Student: The target is an XRE-family helix-turn-helix transcriptional regulator from Negativicutes: MRLKELRLRQNLNQKDIAKYINKTTQAYSLYERGERDPDSATLILLADFFDVSLDYLLGRTDQSKPTIPPVEKASGDLPQEALDRIEEFKDLMRLKYGKNQ

The starting antibody Fv, with heavy (H:) and light (L:) chains each numbered sequentially, is: VH: QVQLLESGGKLVKPGGSLRLSCAASGFTFSSYEMIWIRQAPGKGLEWISYINTDGSDIIYADSLMGRFTISRDNAKNSLYLQMNSLRTEDTAVYYCARDPLQIGSGSGGNLYLPHWGQGTLVTVSS VL: DIVMTQSPLSLPVTPGEPASISCRSSQSSLSSKLSKHLEWYLQKPGQSPQLLIYLASKRASGVPDRFSGSGSGTDFTLKISRVEAEDAGVYYCMQSLKTPDTFGGGTKVEIK

Computed backbone of the complex, before any changes:
């Protein structure tokens, strides 16, 4: 997982990412060191924060974002709908001020 | 009920030292990250320092130039700010606060609201 | 550092009239995410700041519905639909997206 690389590239503190994903700095540090795996909700927030695809975040590709032609977006392959759901989910996570176990 | 009470603010001469305390009650202090914020008289608000739940991660504003030290004692529910080499521009009301977006690690999603103390006045003057 | 700029600096208002306060951030690669960490505080005379709005638009518990926040990207607005005497004080916007946390310069709302 490319967390440390992405954070250092933007010159960010671990606190900055932890706050965005609504986790403690200690929890984020464990994700970055590979000592704990984030759940799917946290992975979505991390991909959103760094503005990269999940595949890139997980190291499955060297392309930082998916390449989807605009026509396919209109025809049912809808990255924009995924972005809209991410916005809804971020609002919910912020209201909870944390993750359920 | 969440309470944060700062103390230790007083008049000191330039070059002096002072330790501020922040007593916490009404919540599980050890589960929360904490910040110090200051406000010079008639001026706006300035974030100055952050400490995580166990003190393993600490950040200072560059304007402090290494002169201040944040610490916490979770057994005493207390946050501290040690201020050294004080300057006249450090004159301010100092607030402690819970970081508004933190909840306890591994918790079931307890709702966390930001809360600021009442402030303590530090005056640095010859 | 993300710089927050508020306007106006002073806002005299007749009771019952609306008020509008602007907050603008400096541009950054993170600007599209700023609304998720944009807050408004009210500091009444002699008091510590108290939270009014979080997530740019959500009212904190106990905040009257005459307060509303809006905006995205780098531009944010706090509106008070009908100002009351208890609304007097200094209003601050704040971002907590990137350390250090930074505040706007404040807007002093005065009741005429």
């Amino acid at each position: 997982m490319r967390l440390k690389e992405l954070r250092l590239r933007q010159n960010l503190n671990q606190k900055d990412i932890a706050k965005y994903i609504n986790k403690t700095t200690q929890a984020y540090s464990l994700y970055e060191r590979g000592e704990r795996d984030p759940d799917s909700a946290t992975l979505i927030l991390l991909a959103d924060f760094f503005d990269v695809s999940l595949d890139y975040l997980l190291g499955r590709t060297d392309q930082s974002k998916p390449t989807i032609p605009p026509v396919e977006k209109a025809s049912g392959d809808l990255p924009q709908e995924a972005l809209d759901r991410i916005e809804e989910f971020k609002d919910l996570m912020r209201l909870k001020y944390g993750k359920n176990q | 009920q969440v309470q944060l009470l700062e103390s230790g603010g007083k008049l000191v001469k330039p070059g002096g030292s002072l330790r501020l305390s922040c007593a916490a009650s009404g919540f599980t202090f050890s589960s929360y990250e904490m910040i110090w914020i200051r406000q010079a008289p008639g001026k706006g608000l300035e974030w100055i320092s952050y400490i995580n739940t166990d003190g393993s991660d600490i950040i200072y504003a560059d304007s402090l130039m290494g002169r201040f030290t944040i610490s916490r004692d979770n057994a005493k529910n207390s946050l501290y700010l040690q201020m050294n080499s004080l300057r006249t521009e450090d004159t301010a009301v100092y607030y402690c606060a819970r970081d508004p977006l933190q909840i306890g690690s591994g918790s079931g999603g307890n709702l966390y609201l930001p809360h600021w103390g009442q402030g303590t006045l530090v005056t640095v003057s010859s | 550092d993300i710089v927050m700029t508020q306007s106006p600096l002073s806002l005299p208002v007749t009771p019952g009239e609306p008020a509008s306060i602007s907050c603008r951030s400096s541009q950054s690669s993170l600007s599209s995410k700023l609304s998720k960490h944009l807050e408004w505080y009210l500091q009444k005379p002699g008091q510590s700041p108290q939270l009014l709005i979080y997530l740019a638009s959500k009212r904190a518990s106990g905040v009257p519905d005459r307060f509303s926040g809006s905006g995205s990207g780098t531009d944010f607005t706090l509106k008070i639909s009908r100002v009351e005497a208890e609304d007097a004080g200094v209003y601050y916007c704040m971002q907590s997206l990137k350390t250090p946390d930074t505040f706007g310069g404040g807007t002093k709302v005065e009741i005429k």

Tutor: All structures and binding changes here are computed predictions, not laboratory measurements.

Student: L:His37 rests against the target's Lys19 and Tyr20. Does L:His37→Gln make predicted binding better or worse?

Tutor: Worse, so the starting design stays. The variant has no reliable pose. A flat ring probably fits against those side chains better than a flexible amide does.

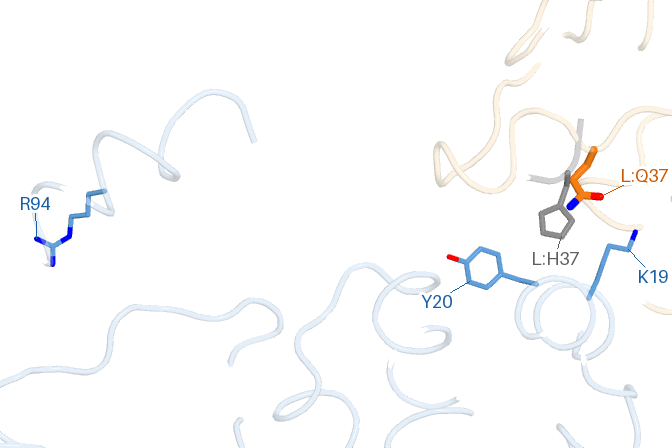
L:His37→Gln near target Lys19 and Tyr20, with the old side chain gray, the new one orange and target residues blue. Throughout, dashed lines are the polar contacts of just the one model drawn; the text follows the consensus of the predictions, so the two can differ.

Student: L:Thr99 hydrogen-bonds to target Asp16 through both backbone and side chain. Should L:Thr99→Val be avoided?

Tutor: Yes, predicted binding drops, and the pose becomes uncertain. Valine has threonine's shape but lacks its hydroxyl, which the aspartate likely needs as a partner.

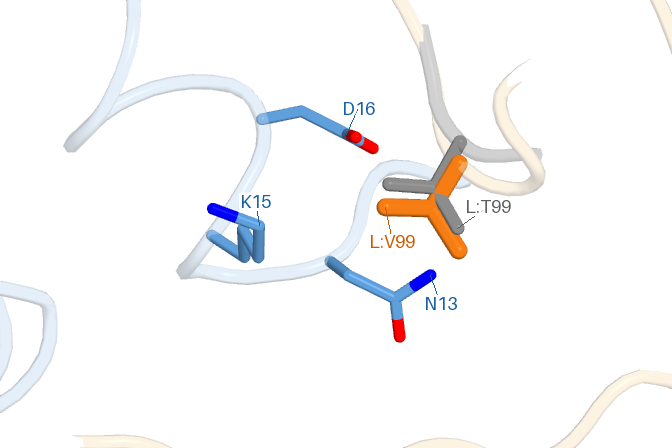
L:Thr99→Val with target Asn13, Lys15 and Asp16.

Student: H:Gly109 has no steady target contact. Might H:Gly109→Tyr be expected to bind more poorly?

Tutor: No, binding should be similar. The tyrosine only grazes target Asn22, apparently too little to matter.

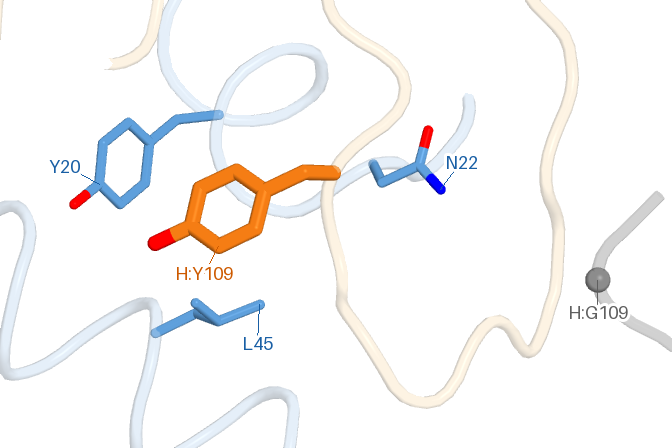
H:Gly109→Tyr with target Tyr20, Asn22 and Leu45.

Student: L:Ser96 brushes target Lys19. Is L:Ser96→Gly favourable or unfavourable?

Tutor: Neither; it looks neutral in the prediction. The pose shifts, the glycine backbone hydrogen-bonds to Lys19, and L:Lys36 settles against target Tyr20, without net benefit.

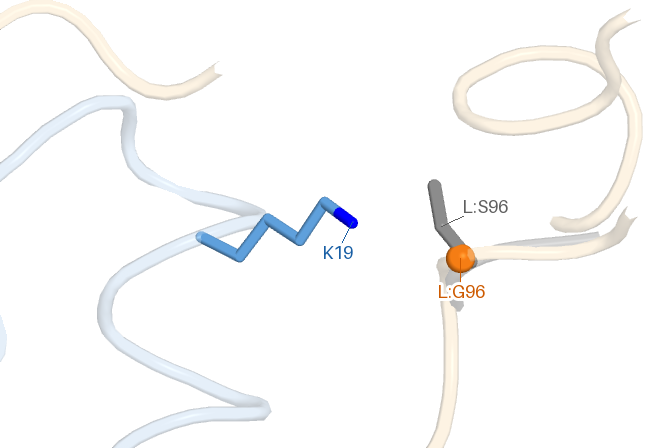
L:Ser96→Gly with target Lys19.

Student: L:Lys98 lies against target Leu12. Can L:Lys98→Asn out-bind the best design so far?

Tutor: No, it is predicted to fall far short, with no dependable pose. Lysine's long hydrocarbon stem can cover a leucine, which short, polar asparagine probably cannot.

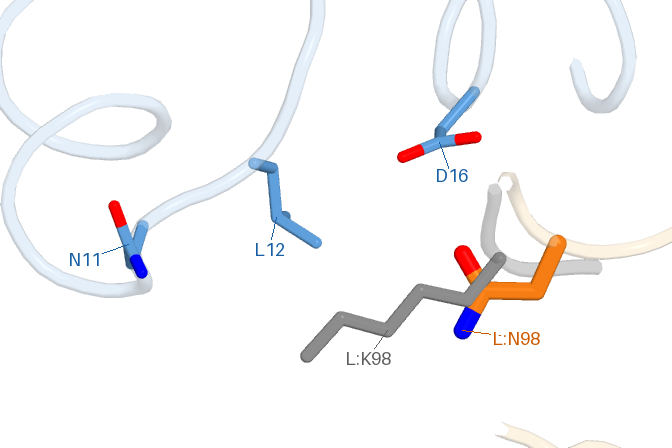
L:Lys98→Asn with target Asn11, Leu12 and Asp16.

Student: H:Ser105 makes no lasting contact. I'm curious whether H:Ser105→Gln leaves the target bound more firmly.

Tutor: No, about as firmly, as modelled. The pose moves, and glutamine just reaches target Asn22, seemingly adding little.

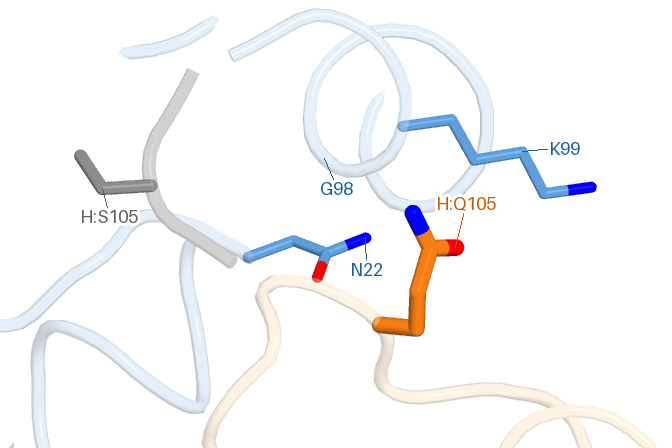
H:Ser105→Gln with target Asn22, Gly98 and Lys99.

Student: L:Lys33 packs against target Tyr20 and Phe49 and hydrogen-bonds to the Phe49 backbone. Tell me whether L:Lys33→Glu binds better or worse.

Tutor: Far worse, by prediction, and no pose is trustworthy. Glutamate cannot donate that hydrogen bond, and its negative charge may be repelled by target Asp48 and Asp51 nearby.

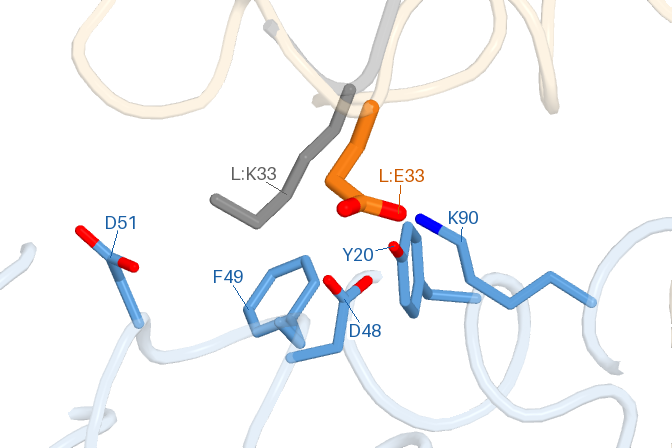
L:Lys33→Glu with target Tyr20, Asp48, Phe49 and Asp51.

Student: This trial combines H:Glu33→Asn, H:Ser107→Thr, L:Leu30→Asn and L:Ala56→Gly. H:Glu33 hydrogen-bonds to target Thr25, L:Leu30 leans on target Phe49, and the other two lack steady contacts. Should the set be avoided?

Tutor: Not necessarily; it is predicted to be neutral, though in a different pose. H:Asn33 loses Thr25, L:Asn30 merely skims target Gln10, H:Thr107 hydrogen-bonds to target Asn22, and L:Gly56 stays clear. Gains and losses may cancel, and the starting design remains the reference.

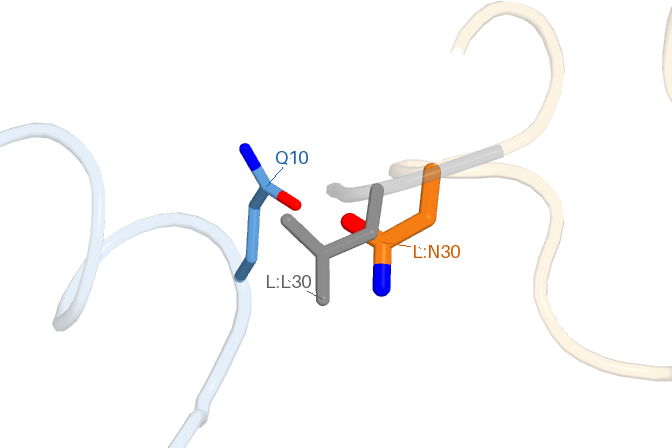
L:Leu30→Asn with target Gln10.

Student: Back to L:His37, against target Lys19 and Tyr20. Might L:His37→Asn bind more poorly?

Tutor: Yes, poorer binding is expected, again without a reliable pose. Both amides lose ground, suggesting that polar groups cannot replace the ring's packing surface.

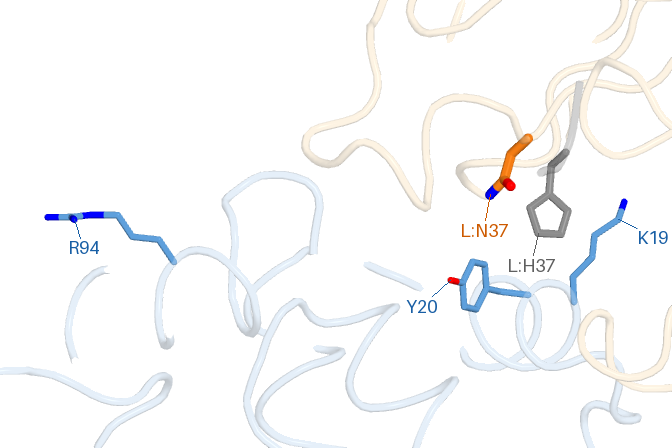
L:His37→Asn with target Lys19, Tyr20 and Arg94.

Student: L:Leu97 lightly touches target Asp16, Tyr20 and Phe49. Is L:Leu97→Met favourable or unfavourable?

Tutor: Neither; predicted binding holds level. In a shifted pose, methionine grazes only Asp16, while L:Lys36 meets Tyr20. Leucine's light contacts seem dispensable.

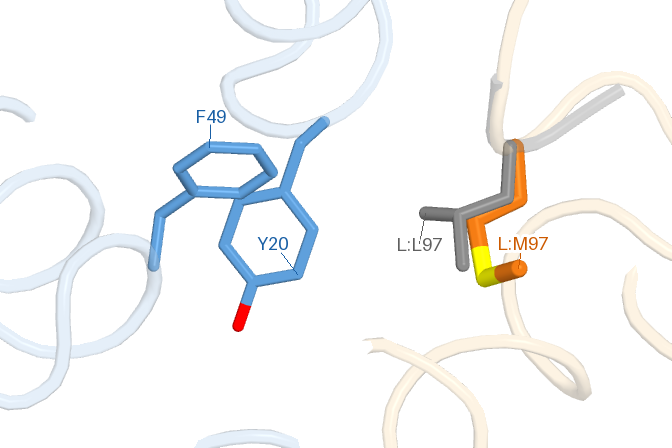
L:Leu97→Met with target Tyr20 and Phe49.

Student: H:Tyr112 has no steady hold on the target. Can H:Tyr112→Trp out-bind the best design so far?

Tutor: No, the prediction is a tie. The pose shifts and L:Ser29 gains a hydrogen bond to target Gln10, but the larger ring finds no steady partner either.

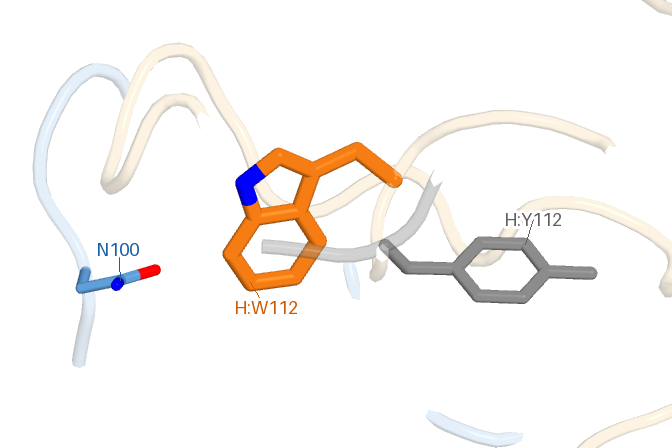
H:Tyr112→Trp with target Asn100.

Student: L:Lys36 also lacks a steady contact in the starting design. Does L:Lys36→Asn leave the target held more firmly?

Tutor: No, less firmly, as computed, and the pose is uncertain. The contacts don't explain this loss.

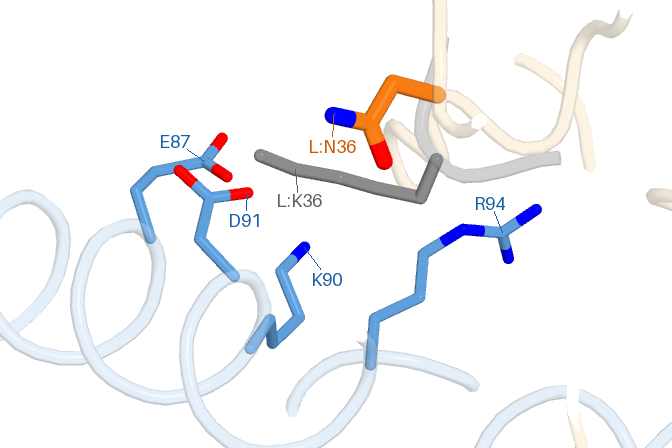
L:Lys36→Asn with target Glu87, Lys90, Asp91 and Arg94.

Student: Take H:Gly106→Ser, H:Gly109→Lys, L:Tyr54→Trp and L:Ser96→Asp together. Only L:Ser96 touches the target, lightly, at Lys19. Better or worse?

Tutor: Neither; predicted binding looks about equal. L:Asp96 packs against Lys19 and forms a salt bridge with it, the other three stay out of contact, and L:Ser29 hydrogen-bonds to target Gln10. The bridge may barely repay the cost of shedding water from its charges.

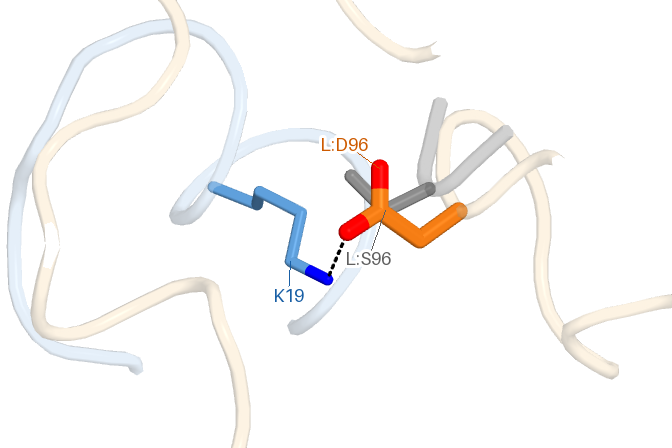
L:Ser96→Asp with target Lys19.

Student: Should H:Tyr50→Leu, H:Ser105→Ala, H:Tyr112→His and L:Leu97→Gln together be avoided? H:Tyr50 packs against target Lys15 and hydrogen-bonds to Thr25, L:Leu97 grazes target Asp16, Tyr20 and Phe49, and the others make no steady contact.

Tutor: Yes, modelled binding drops, leaving no dependable pose. Losing the ring and hydroxyl of H:Tyr50 is a plausible cause, but this trial cannot isolate it.

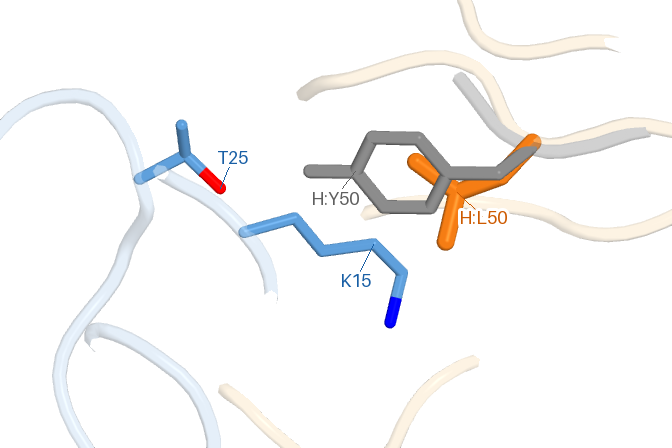
H:Tyr50→Leu with target Lys15 and Thr25.

Student: None of the original residues in H:Tyr32→Asp, H:Ser107→Thr, H:Gly109→Tyr and H:Leu111→Arg steadily contacts the target. Might this combination bind more poorly?

Tutor: No, it should bind better, and it becomes the best design so far. In a shifted pose, H:Arg111 packs against target Lys19 and Asn22 and hydrogen-bonds to the Lys23 backbone. H:Tyr109 rests on target Leu45, H:Thr107 brushes it, and H:Asp32 stays clear. H:Leu101 also meets target Asn22 and Lys23, and L:Lys36 hydrogen-bonds to Tyr20.

Broader contact from the third heavy-chain binding loop probably helps. No single substitution earns the credit, and H:Gly109→Tyr alone looks neutral.

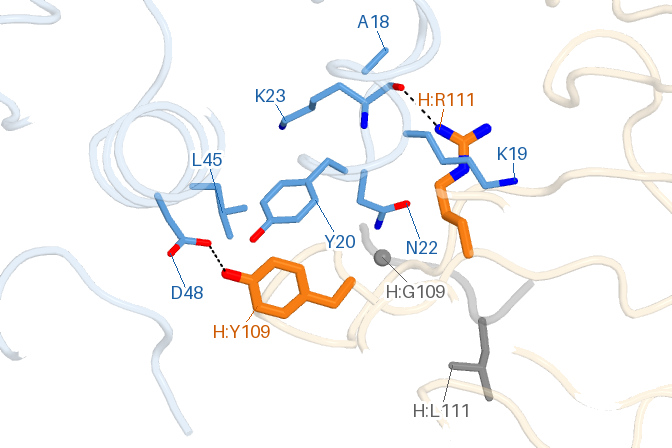
H:Leu111→Arg and H:Gly109→Tyr with target Lys19, Asn22, Lys23 and Leu45.

Student: In this new design, L:His37 still lies against target Lys19 and Tyr20. Is L:His37→Phe favourable or unfavourable?

Tutor: Favourable, by prediction, so it is carried forward. Phenylalanine keeps both contacts. Hydrogen bonds appear from L:Ser29 to target Gln10, from L:Lys33 to the target Asp48 backbone, and from the L:Ser96 backbone to Lys19. H:Glu33 loses a hydrogen bond to target Thr25, and H:Leu101 leaves target Asn22 and Lys23.

A nonpolar ring likely suits the lysine's stem and the tyrosine's ring. That fits the losses with both amides, although those come from the starting design.

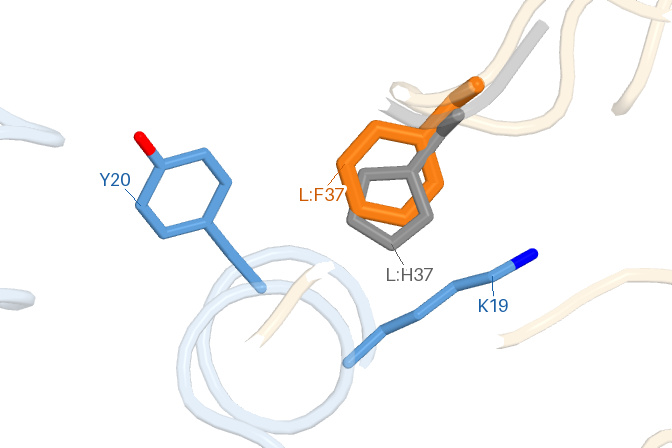
L:His37→Phe with target Lys19 and Tyr20.

Student: L:Asp101 has no steady target contact. Can L:Asp101→Tyr out-bind the best design so far?

Tutor: Yes, it is predicted to, and it is kept. The tyrosine hydrogen-bonds to target Lys19, H:Glu33 gains a salt bridge with target Lys15, and L:Thr99 gains a hydrogen bond to target Asn13. Tyrosine's longer reach probably supplies a link that aspartate cannot.

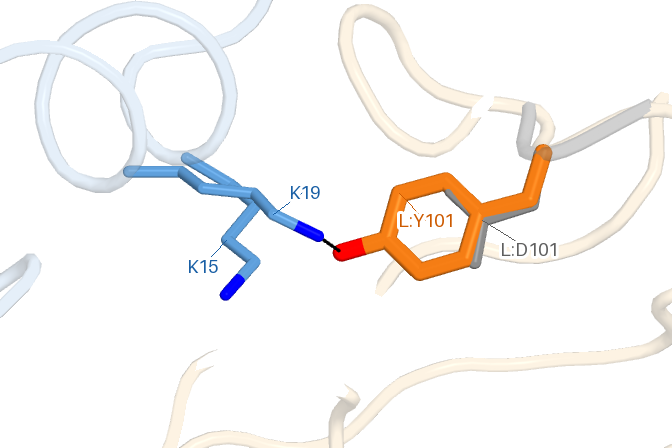
L:Asp101→Tyr with target Lys15 and Lys19.

Student: Which design is best overall?

Tutor: That one, carrying H:Tyr32→Asp, H:Ser107→Thr, H:Gly109→Tyr, H:Leu111→Arg, L:His37→Phe and L:Asp101→Tyr. It has a confidently modelled interface and far better predicted binding than the start.

Its sequence is: VH: QVQLLESGGKLVKPGGSLRLSCAASGFTFSSDEMIWIRQAPGKGLEWISYINTDGSDIIYADSLMGRFTISRDNAKNSLYLQMNSLRTEDTAVYYCARDPLQIGSGTGYNRYLPHWGQGTLVTVSS VL: DIVMTQSPLSLPVTPGEPASISCRSSQSSLSSKLSKFLEWYLQKPGQSPQLLIYLASKRASGVPDRFSGSGSGTDFTLKISRVEAEDAGVYYCMQSLKTPYTFGGGTKVEIK

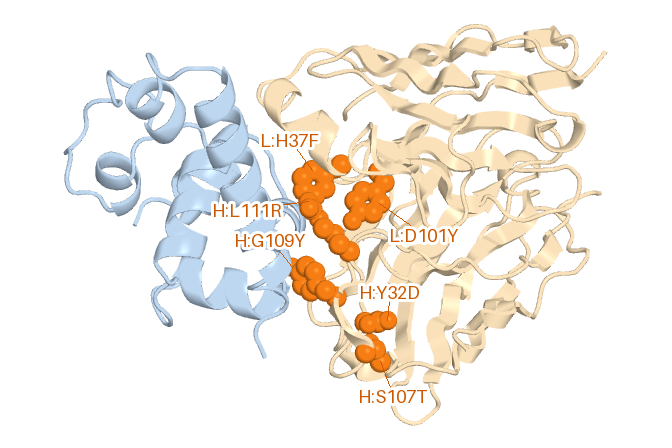
The whole final complex, with the target pale blue, the binder pale orange and side chains that differ from the start as orange spheres.

Student: What does this target want from a binder?

Tutor: The predictions favour a grip centred on the target helix bearing Lys15, Asp16, Lys19 and Tyr20. The two lysines take acidic partners, H:Asp99 for both and H:Glu33 for Lys15. Their stems take rings or nonpolar side chains: H:Tyr50 and H:Ile59 on Lys15, H:Leu101 and L:Phe37 on Lys19. Hydroxyls suit L:101, for Lys19, and L:99, for target Asp16 and Asn13.

Around that core, long lysines are favoured at L:98, over target Leu12, and at L:33, which lies across target Tyr20 and Phe49 and forms a salt bridge with Asp51. Polar H:Asn52, H:Thr53 and H:Asp54 hydrogen-bond to target Thr25 or Gln26. The four heavy-chain substitutions help as a group, though none is among the final design's main contacts.

The predictions argue against amides at L:37, asparagine at L:36 or L:98, glutamate at L:33, and removing the hydroxyl at L:99. Larger side chains that only graze the target bring no predicted gain on their own.